An exposed β-strand edge poses two chemical problems at once: its backbone amides and carbonyls need hydrogen-bond partners, and the greasy side chains beside them need cover from water. The target here, protocadherin gamma-A8-like from Percomorphaceae, presented such an edge, rich in valine and flanked by charged residues.

Target sequence: MVAEMVPRSADVGYLVTKVVAVDVDSGQNAWLSYKLQKATDRALFEVGLQNGEIRTIRQVTDKDAVKQRLTVVVEDNGQPSRSATVIVNVAVADSFPEVLSEFSDFPHE

Starting design, a 79-residue minibinder: SDDEDDDDRWIRLYIVFRFGGRVILIVVEIKVNEVNVDEVIEEVAEALKNFEGISEETIEKFLRAFREILERMFKEARQ

Computed backbone of the complex, before any changes:
């Protein structure tokens, strides 16, 4: 059960986690880009285009769903461009026991 | 808060390796303010040994590229 935790008290810009892509077939790791392809709440998170850092972009409130699922796409600059996706599960919670109860069926993929 | 500096935040680093048409996901935990590049590289190298069909040459290429990325990340964390 792997979920990233964001406390509701976190400041805007809170670093949730980081995605790092390495592609040895092309030898062009410095040219990879990261984008948020899908999100439960697209207005809550962003992914750094070049650094893969997932951060909050607004204050979390008690109205936000505890369960947030992010799909990050990593693309190279090849021709044709190749991509891969990573699913990051995020729990927005005031406490750890709340997180566990919301993600009891959340498998580690 | 200044108190968080003593404990250092732990985050998960989602590492996506692509080679030969395969995509492998490795997840490691790191302390953002105390990234030990050699320790992380060793942990990822050990994890890669659990996958069949990855040549030592391919592993070496991954680790070299990954080390470079980690060193950049460490510099950003210190800013």
């Amino acid at each position: 059960m792997v979920a990233e935790m964001v406390p509701r008290s976190a400041d805007v810009g809170y670093l949730v986690t980081k995605v790092v892509a390495v592609d040895v077939d092309s030898g062009q790791n410095a040219w990879l880009s990261y984008k948020l392809q899908k999100a439960t709440d697209r207005a809550l998170f962003e992914v750094g285009l070049q650094n893969g850092e997932i951060r909050t972009i607004r204050q979390v409130t008690d109205k936000d769903a505890v369960k947030q699922r992010l799909t990050v796409v990593v693309e190279d600059n090849g021709q044709p461009s190749r991509s891969a996706t990573v699913i990051v599960n995020v729990a927005v919670a005031d406490s750890f026991p709340e997180v566990l109860s919301e993600f009891s069926d959340f498998p580690h993929e | 808060s200044d108190d968080e500096d003593d404990d250092d935040r732990w985050i998960r680093l989602y590492i996506v390796f692509r080679f030969g048409g395969r995509v492998i996901l490795i997840v490691v935990e790191i302390k953002v303010n105390e990234v030990n590049v050699d320790e992380v590289i060793e942990e990822v190298a050990e994890a890669l040994k659990n996958f069949e069909g990855i040549s030592e040459e391919t592993i070496e290429k991954f680790l070299r590229a990954f080390r470079e990325i980690l060193e950049r990340m460490f510099k950003e964390a210190r800013q």

The binder's first strand paired with the target backbone from K18 to V24, while its second helix lay over target V20, V22 and V24. All structures and effects on binding described here came from computation, and none was measured. Each round mutated the template, meaning the best design up to then, which at first was the starting design.

Round 1 made L13→P in the binder's first strand, where leucine had rested against target K18 and V20. Predicted affinity fell, and the mutation was dropped. Proline only grazed target T17 and K18. It covers less surface than leucine and suits strands poorly, which probably outweighed the contacts that appeared farther along the sheet.

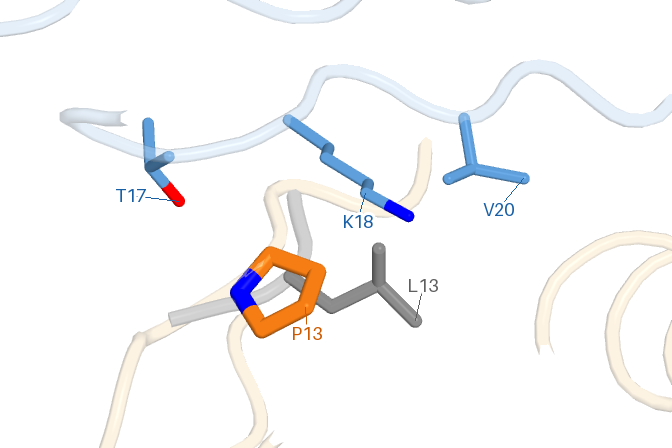
L13→P, with the old side chain in gray, the new one in orange, and target T17, K18 and V20 in blue. The close-ups each come from a single predicted structure, whose polar contacts are dashed; some don't hold up in repeat predictions, and the text doesn't count them.

In round 2, D8→N removed a charge from the binder's acidic N-terminal loop, at a position with no lasting target contact. Predicted binding was essentially unchanged, so the template kept D8. Asparagine found no partner either, as might be expected of a side chain away from the interface.

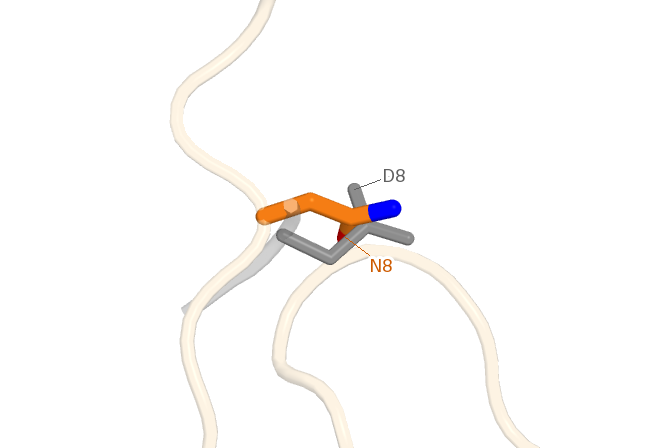
D8→N, with no target residue near enough to be drawn.

Round 3 tested R9→L next door. The arginine had lain against target Y14, hydrogen bonding to it and to the backbone of target L15. Predicted affinity dropped sharply, and arginine was retained. Leucine merely brushed target L15, and binder I69 lost contact with target V20. A shorter side chain without hydrogen-bond donors apparently could not secure this end of the interface.

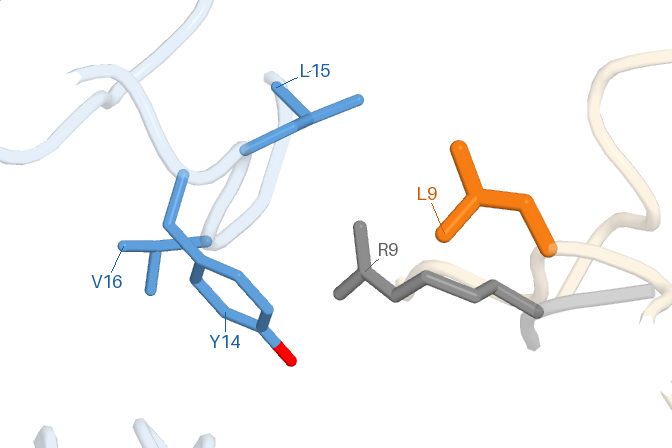
R9→L beside target Y14, L15 and V16.

Round 4 combined Y14→E/F17→Y/V23→S/K61→L. Binder Y14 had hydrogen bonded to target E4, paired with the backbone of target K18 and V20, and covered target T17, V19, V86 and V88. The other three had touched target V22, A84 and V24, respectively. Predicted affinity was far lower, and the set was discarded. The complex could not be modelled with confidence. A glutamate near target E4 could plausibly be repelled, but no single mutation can be blamed.

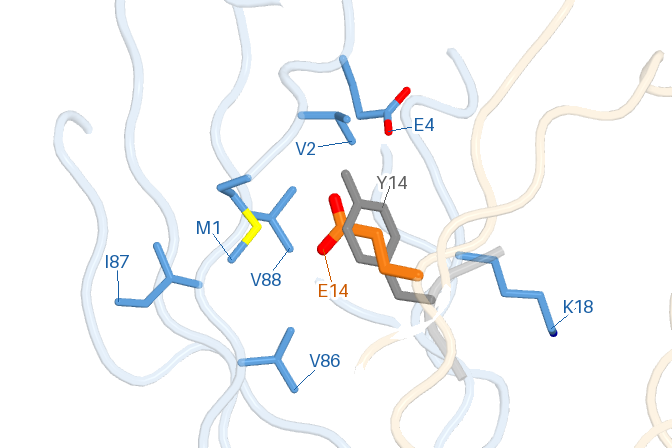
Y14→E among target residues including E4, K18, V86 and V88.

Round 5 introduced I69→T in the second helix, where isoleucine had leaned on target V20. Predicted affinity rose, and this design became the template. Threonine itself made only glancing contact with target V20, A21, V22 and N29. However, binder M73 now reached target V20, and binder R72 met target A30 and hydrogen bonded to the backbone of target N29. The smaller residue may have let the helix settle differently.

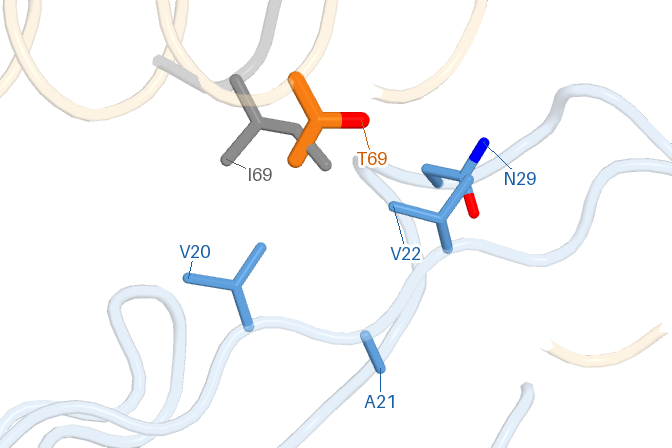
I69→T near target V20, A21, V22 and N29.

Round 6 brought together R9→S/F17→S/R72→K/M73→A. Binder R9 had held target Y14 and L15, F17 had covered target V22, R72 had engaged target N29 and A30, and M73 had sat against target V20, Y34 and N51. Predicted binding was greatly reduced, and none was kept. No reliable binding arrangement emerged. Losing R9 may have been enough, given round 3, though several side chains shrank at once.

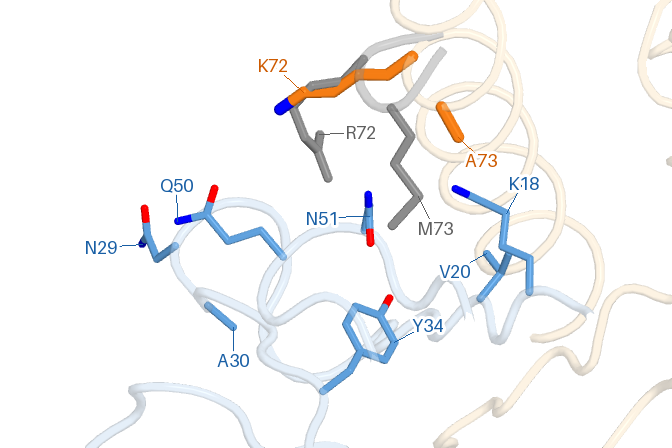
M73→A and R72→K, with target residues including V20, N29, A30, Y34 and N51.

In round 7, Y14→H replaced the binder tyrosine that hydrogen bonded to target E4 and covered target T17, V19, V86 and V88. Predicted affinity hardly moved, and tyrosine stayed. Histidine preserved the hydrogen bond, the backbone pairing and most of the packing, so the smaller ring seemed an adequate substitute.

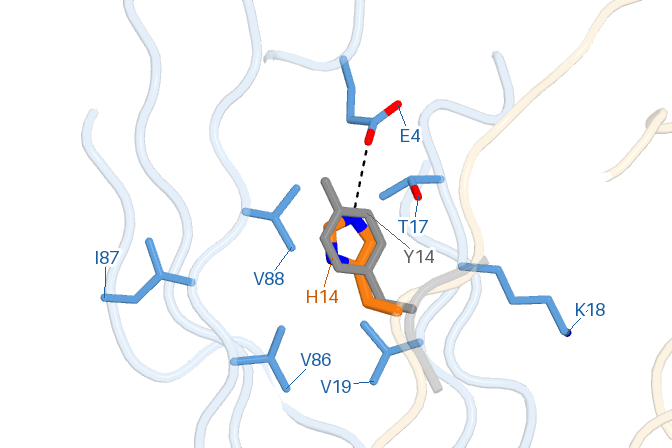
Y14→H amid target E4, T17, V19, V86 and V88.

Round 8 made R72→Y, at the arginine that touched target A30 and bonded to the backbone of target N29. Predicted binding was about the same, leaving the template as it was. Tyrosine gave up both contacts and just skimmed target Q50. This suggests that the arginine's new contacts were not the main source of the gain in round 5.

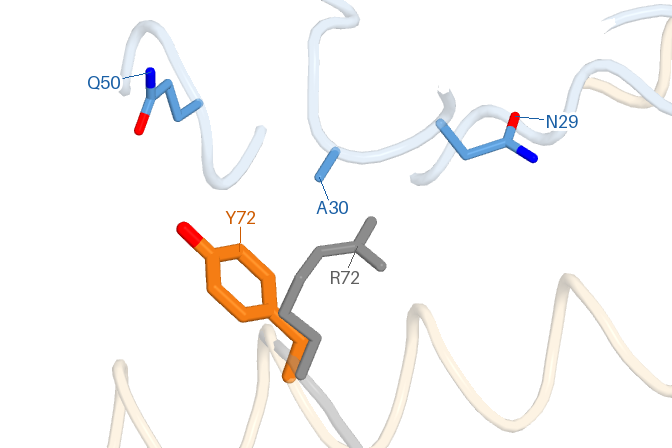
R72→Y with target N29, A30 and Q50.

Round 9 tried I11→W in the first strand, where isoleucine had fitted against target L15 and T17. Predicted affinity fell steeply, and the mutation was rejected. Tryptophan still touched target L15 but lost T17, and binder F62 took over from binder F17 on target V22. The bulky ring probably fitted badly where a compact, β-branched residue had sat.

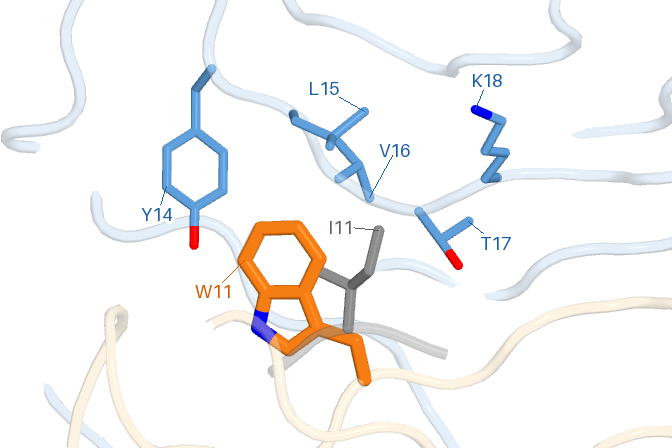
I11→W alongside target residues Y14 through K18.

Round 10 added a hydroxyl with A65→S, at a helix position that scarcely reached target V22 and N29. Predicted binding was unchanged, and alanine remained. Serine made the same faint contacts. Binder F17 moved from target V22 to V24 while binder F62 picked up V22, an exchange that seemingly left the valines similarly covered.

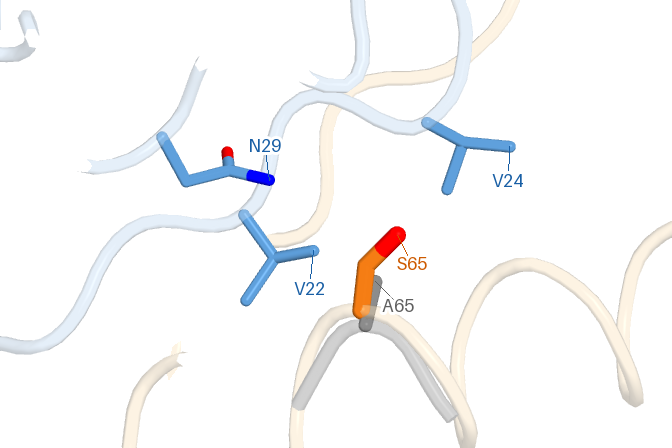
A65→S near target V22, V24 and N29.

Round 11 also added a hydroxyl, through F74→Y, on a helix residue that lay against target K18. The mutation was expected to enhance affinity and entered the template. Tyrosine lay against the same lysine with no new hydrogen bond, so the contacts did not explain the gain. A more polar ring may simply suit a position beside a charged residue.

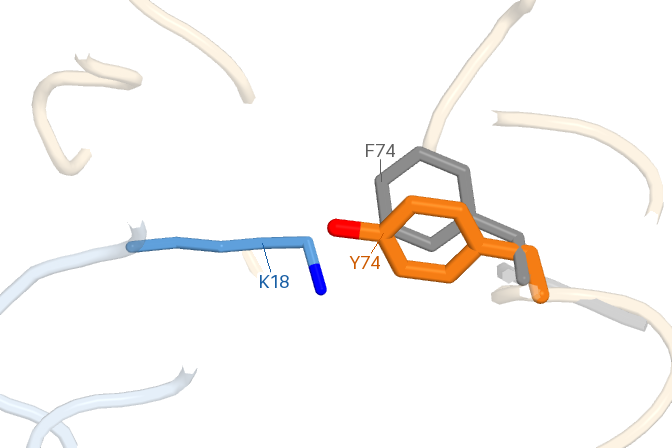
F74→Y next to target K18.

In round 12, M73→R altered the neighboring residue, which had nestled against target V20, Y34 and N51. Predicted affinity was lower, so methionine stayed. Arginine still touched target V20 and N51, and formed hydrogen bonds to target Y34 and the backbone of V19 and N51. These perhaps failed to repay the cost of stripping water from a charged group close to target K18.

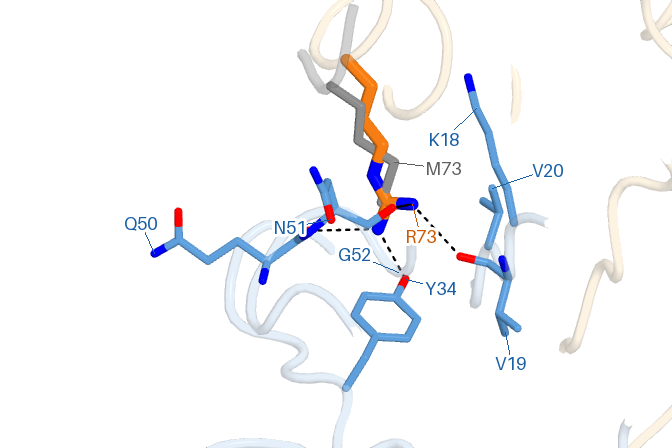
M73→R among target K18, V19, V20, Y34 and N51.

Round 13 examined V16→L. This binder valine had paired through its backbone with target V20 and V22 and touched target A21. Predicted binding was much as before, and the template was not updated. Leucine kept those contacts and reached target V86, as did binder L25, while binder G21 bonded to target D25. Binder Y14 lost V86, however, so the packing may have been largely redistributed.

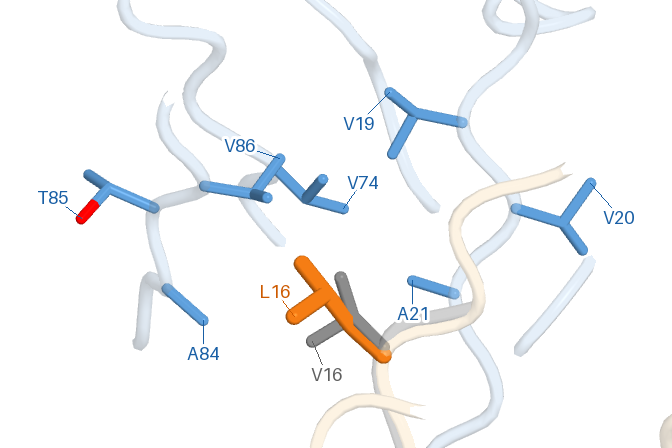
V16→L near target V20, A21, A84 and V86.

Round 14 used Y14→F to remove the binder hydroxyl that had bonded to target E4. Predicted affinity held steady, and tyrosine was retained. Phenylalanine kept the backbone pairing and lay against target E4, T17, V19 and V86. The hydrogen bond to target E4 therefore appeared dispensable, as did the one from binder R9 to target Y14, which also vanished.

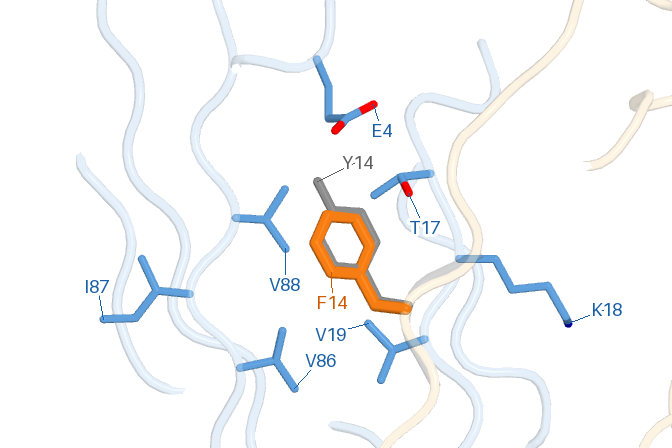
Y14→F with target E4, T17, V19 and V86.

Round 15 made M73→F, again replacing the methionine that touched target V20, Y34 and N51. There was no clear change in predicted binding, and the mutation was not adopted. The ring kept target V20 and N51 and traded Y34 for K18. Taken with round 12, this suggested that the site accepted different nonpolar shapes more readily than a positive charge.

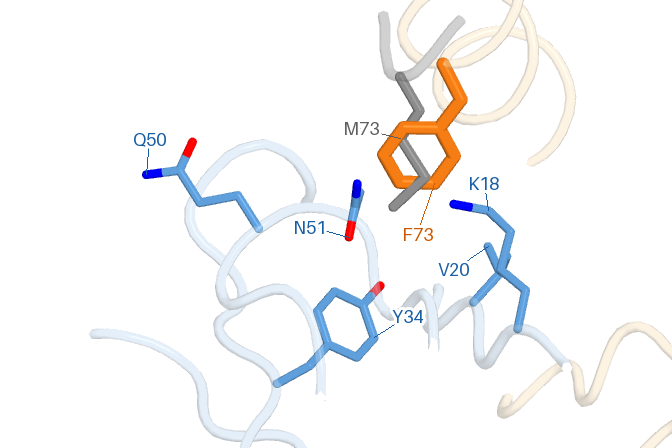
M73→F beside target K18, V20, Y34 and N51.

In round 16, V16→T put a similarly shaped but polar residue in place of the binder valine on target A21. Predicted affinity stayed level, and the template kept valine. Threonine lost the A21 contact but preserved the pairing with target V20 and V22, and binder G21 again bonded to target D25. The backbone seemed to matter more here than the side chain.

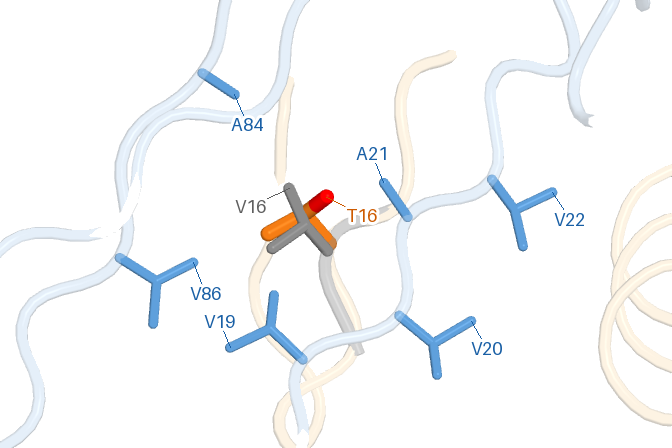
V16→T near target V20, A21 and V22.

Round 17 combined D2→N/R12→N/V16→L/F62→M. Binder D2 had no steady partner, while R12 had touched target V2, formed a salt bridge with target E4 and bonded through its backbone to target T17. Binder V16 had contacted target A21, and F62 had covered target V22 and V24. Predicted affinity was higher, and all four passed into the template.

Binder N2 remained free, and N12 hydrogen bonded to target E4 while keeping the T17 bond. Binder L16 and L25 reached target V86, M62 and F19 touched target V24, and G21 bonded to target D25. Binder Y14 let go of target V86, and K61 of target V24. Since V16→L alone had been neutral, the gain probably needed at least one other mutation, but none was isolated.

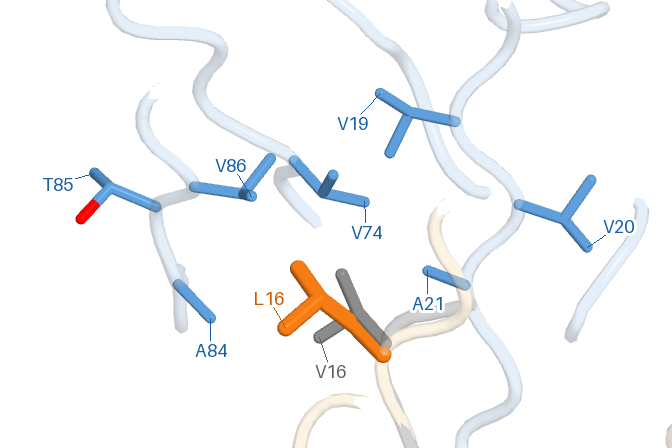
V16→L, one of this round's mutations, near target V20, A21 and V86.

Round 18 tested R9→A/L13→K/I15→T/R18→Y. Binder R9 had held target Y14 and L15, L13 had rested on target K18 and V20, and I15 had grazed target V20. Binder R18 had paired with the backbone of target V22 and V24, touched target D23 and bonded to the backbone of target S83. The combination was expected to reduce affinity greatly and was set aside.

The binder shifted on the target. Its A9 had no lasting contact, K13 formed a salt bridge with target E4, and T15 remained peripheral. Binder Y18 kept the pairing and spread over target A21, D23, V74 and R82, but binder I11 lost target L15 and T17. Disruption around binder positions 9 to 13 would fit earlier rounds, although the individual effects could not be separated.

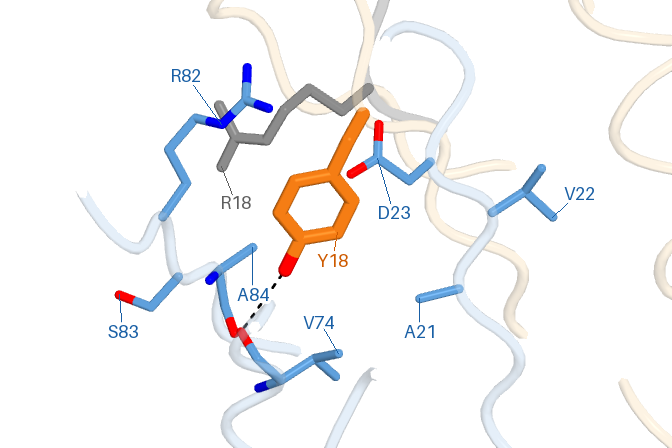
R18→Y among target residues including A21, D23, V74 and R82.

Round 19 made Y14→R, at the binder tyrosine then touching target E4, T17, V19 and V88. Predicted binding was essentially unchanged, and tyrosine stayed. Arginine kept the backbone pairing, lay along target V19 and V88, formed a salt bridge with target E4, and bonded to target T17 and the backbone of V2. Binder L25 lost target V86. As with histidine and phenylalanine, preserved pairing and packing seemed to count for more than polar detail.

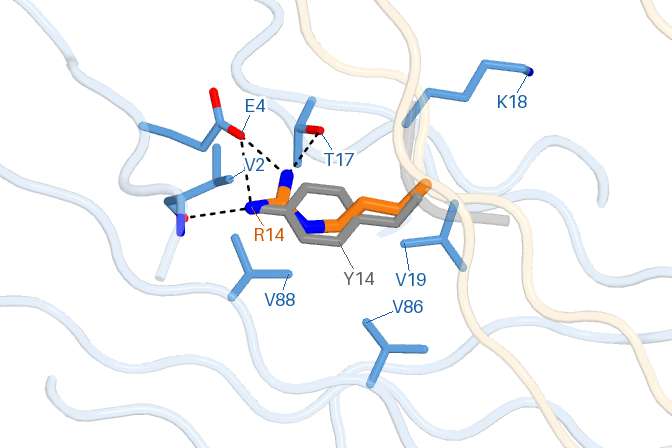
Y14→R with target V2, E4, T17, V19 and V88.

The best design overall was the template from round 17, carrying D2→N/R12→N/V16→L/F62→M/I69→T/F74→Y. Its predicted affinity was far higher than that of the starting design, and its interface was modelled with confidence.

Final design: SNDEDDDDRWINLYILFRFGGRVILIVVEIKVNEVNVDEVIEEVAEALKNFEGISEETIEKMLRAFRETLERMYKEARQ

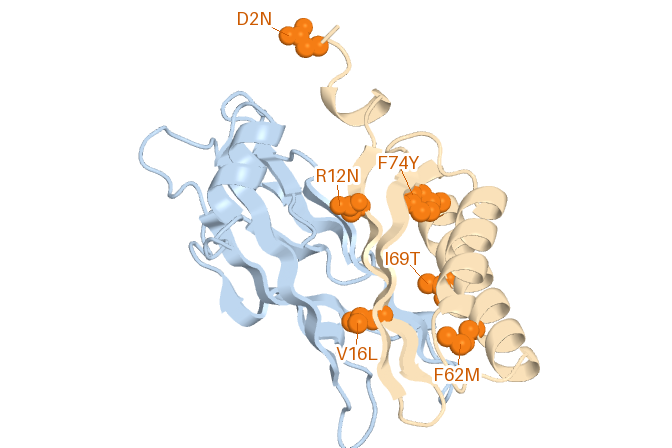
The final complex, with the target in pale blue, the binder in pale orange, and side chains that differ from the start as orange spheres.

For this target, the predictions favor a binder strand whose positions 14, 16 and 18 pair with the target backbone from K18 to V24. Binder position 14 accepted aromatic residues or arginine across target V19, and position 16 accepted valine, leucine or threonine. The start of the strand was more demanding, favoring arginine at 9 to reach target Y14 and L15, compact isoleucine at 11 against target L15 and T17, and leucine at 13 over target K18 and V20.

The best model covered target V20, V22 and V24 with nonpolar side chains at binder positions 17, 19, 62, 66 and 73, though only 73 was varied alone. On the helix, the predictions favor threonine over isoleucine at 69, methionine or phenylalanine at 73, and tyrosine at 74 beside target K18. They argue against replacing binder R9, and against tryptophan at 11, proline at 13 or arginine at 73. Extra hydrogen bonds and salt bridges were not in themselves enough to raise predicted affinity.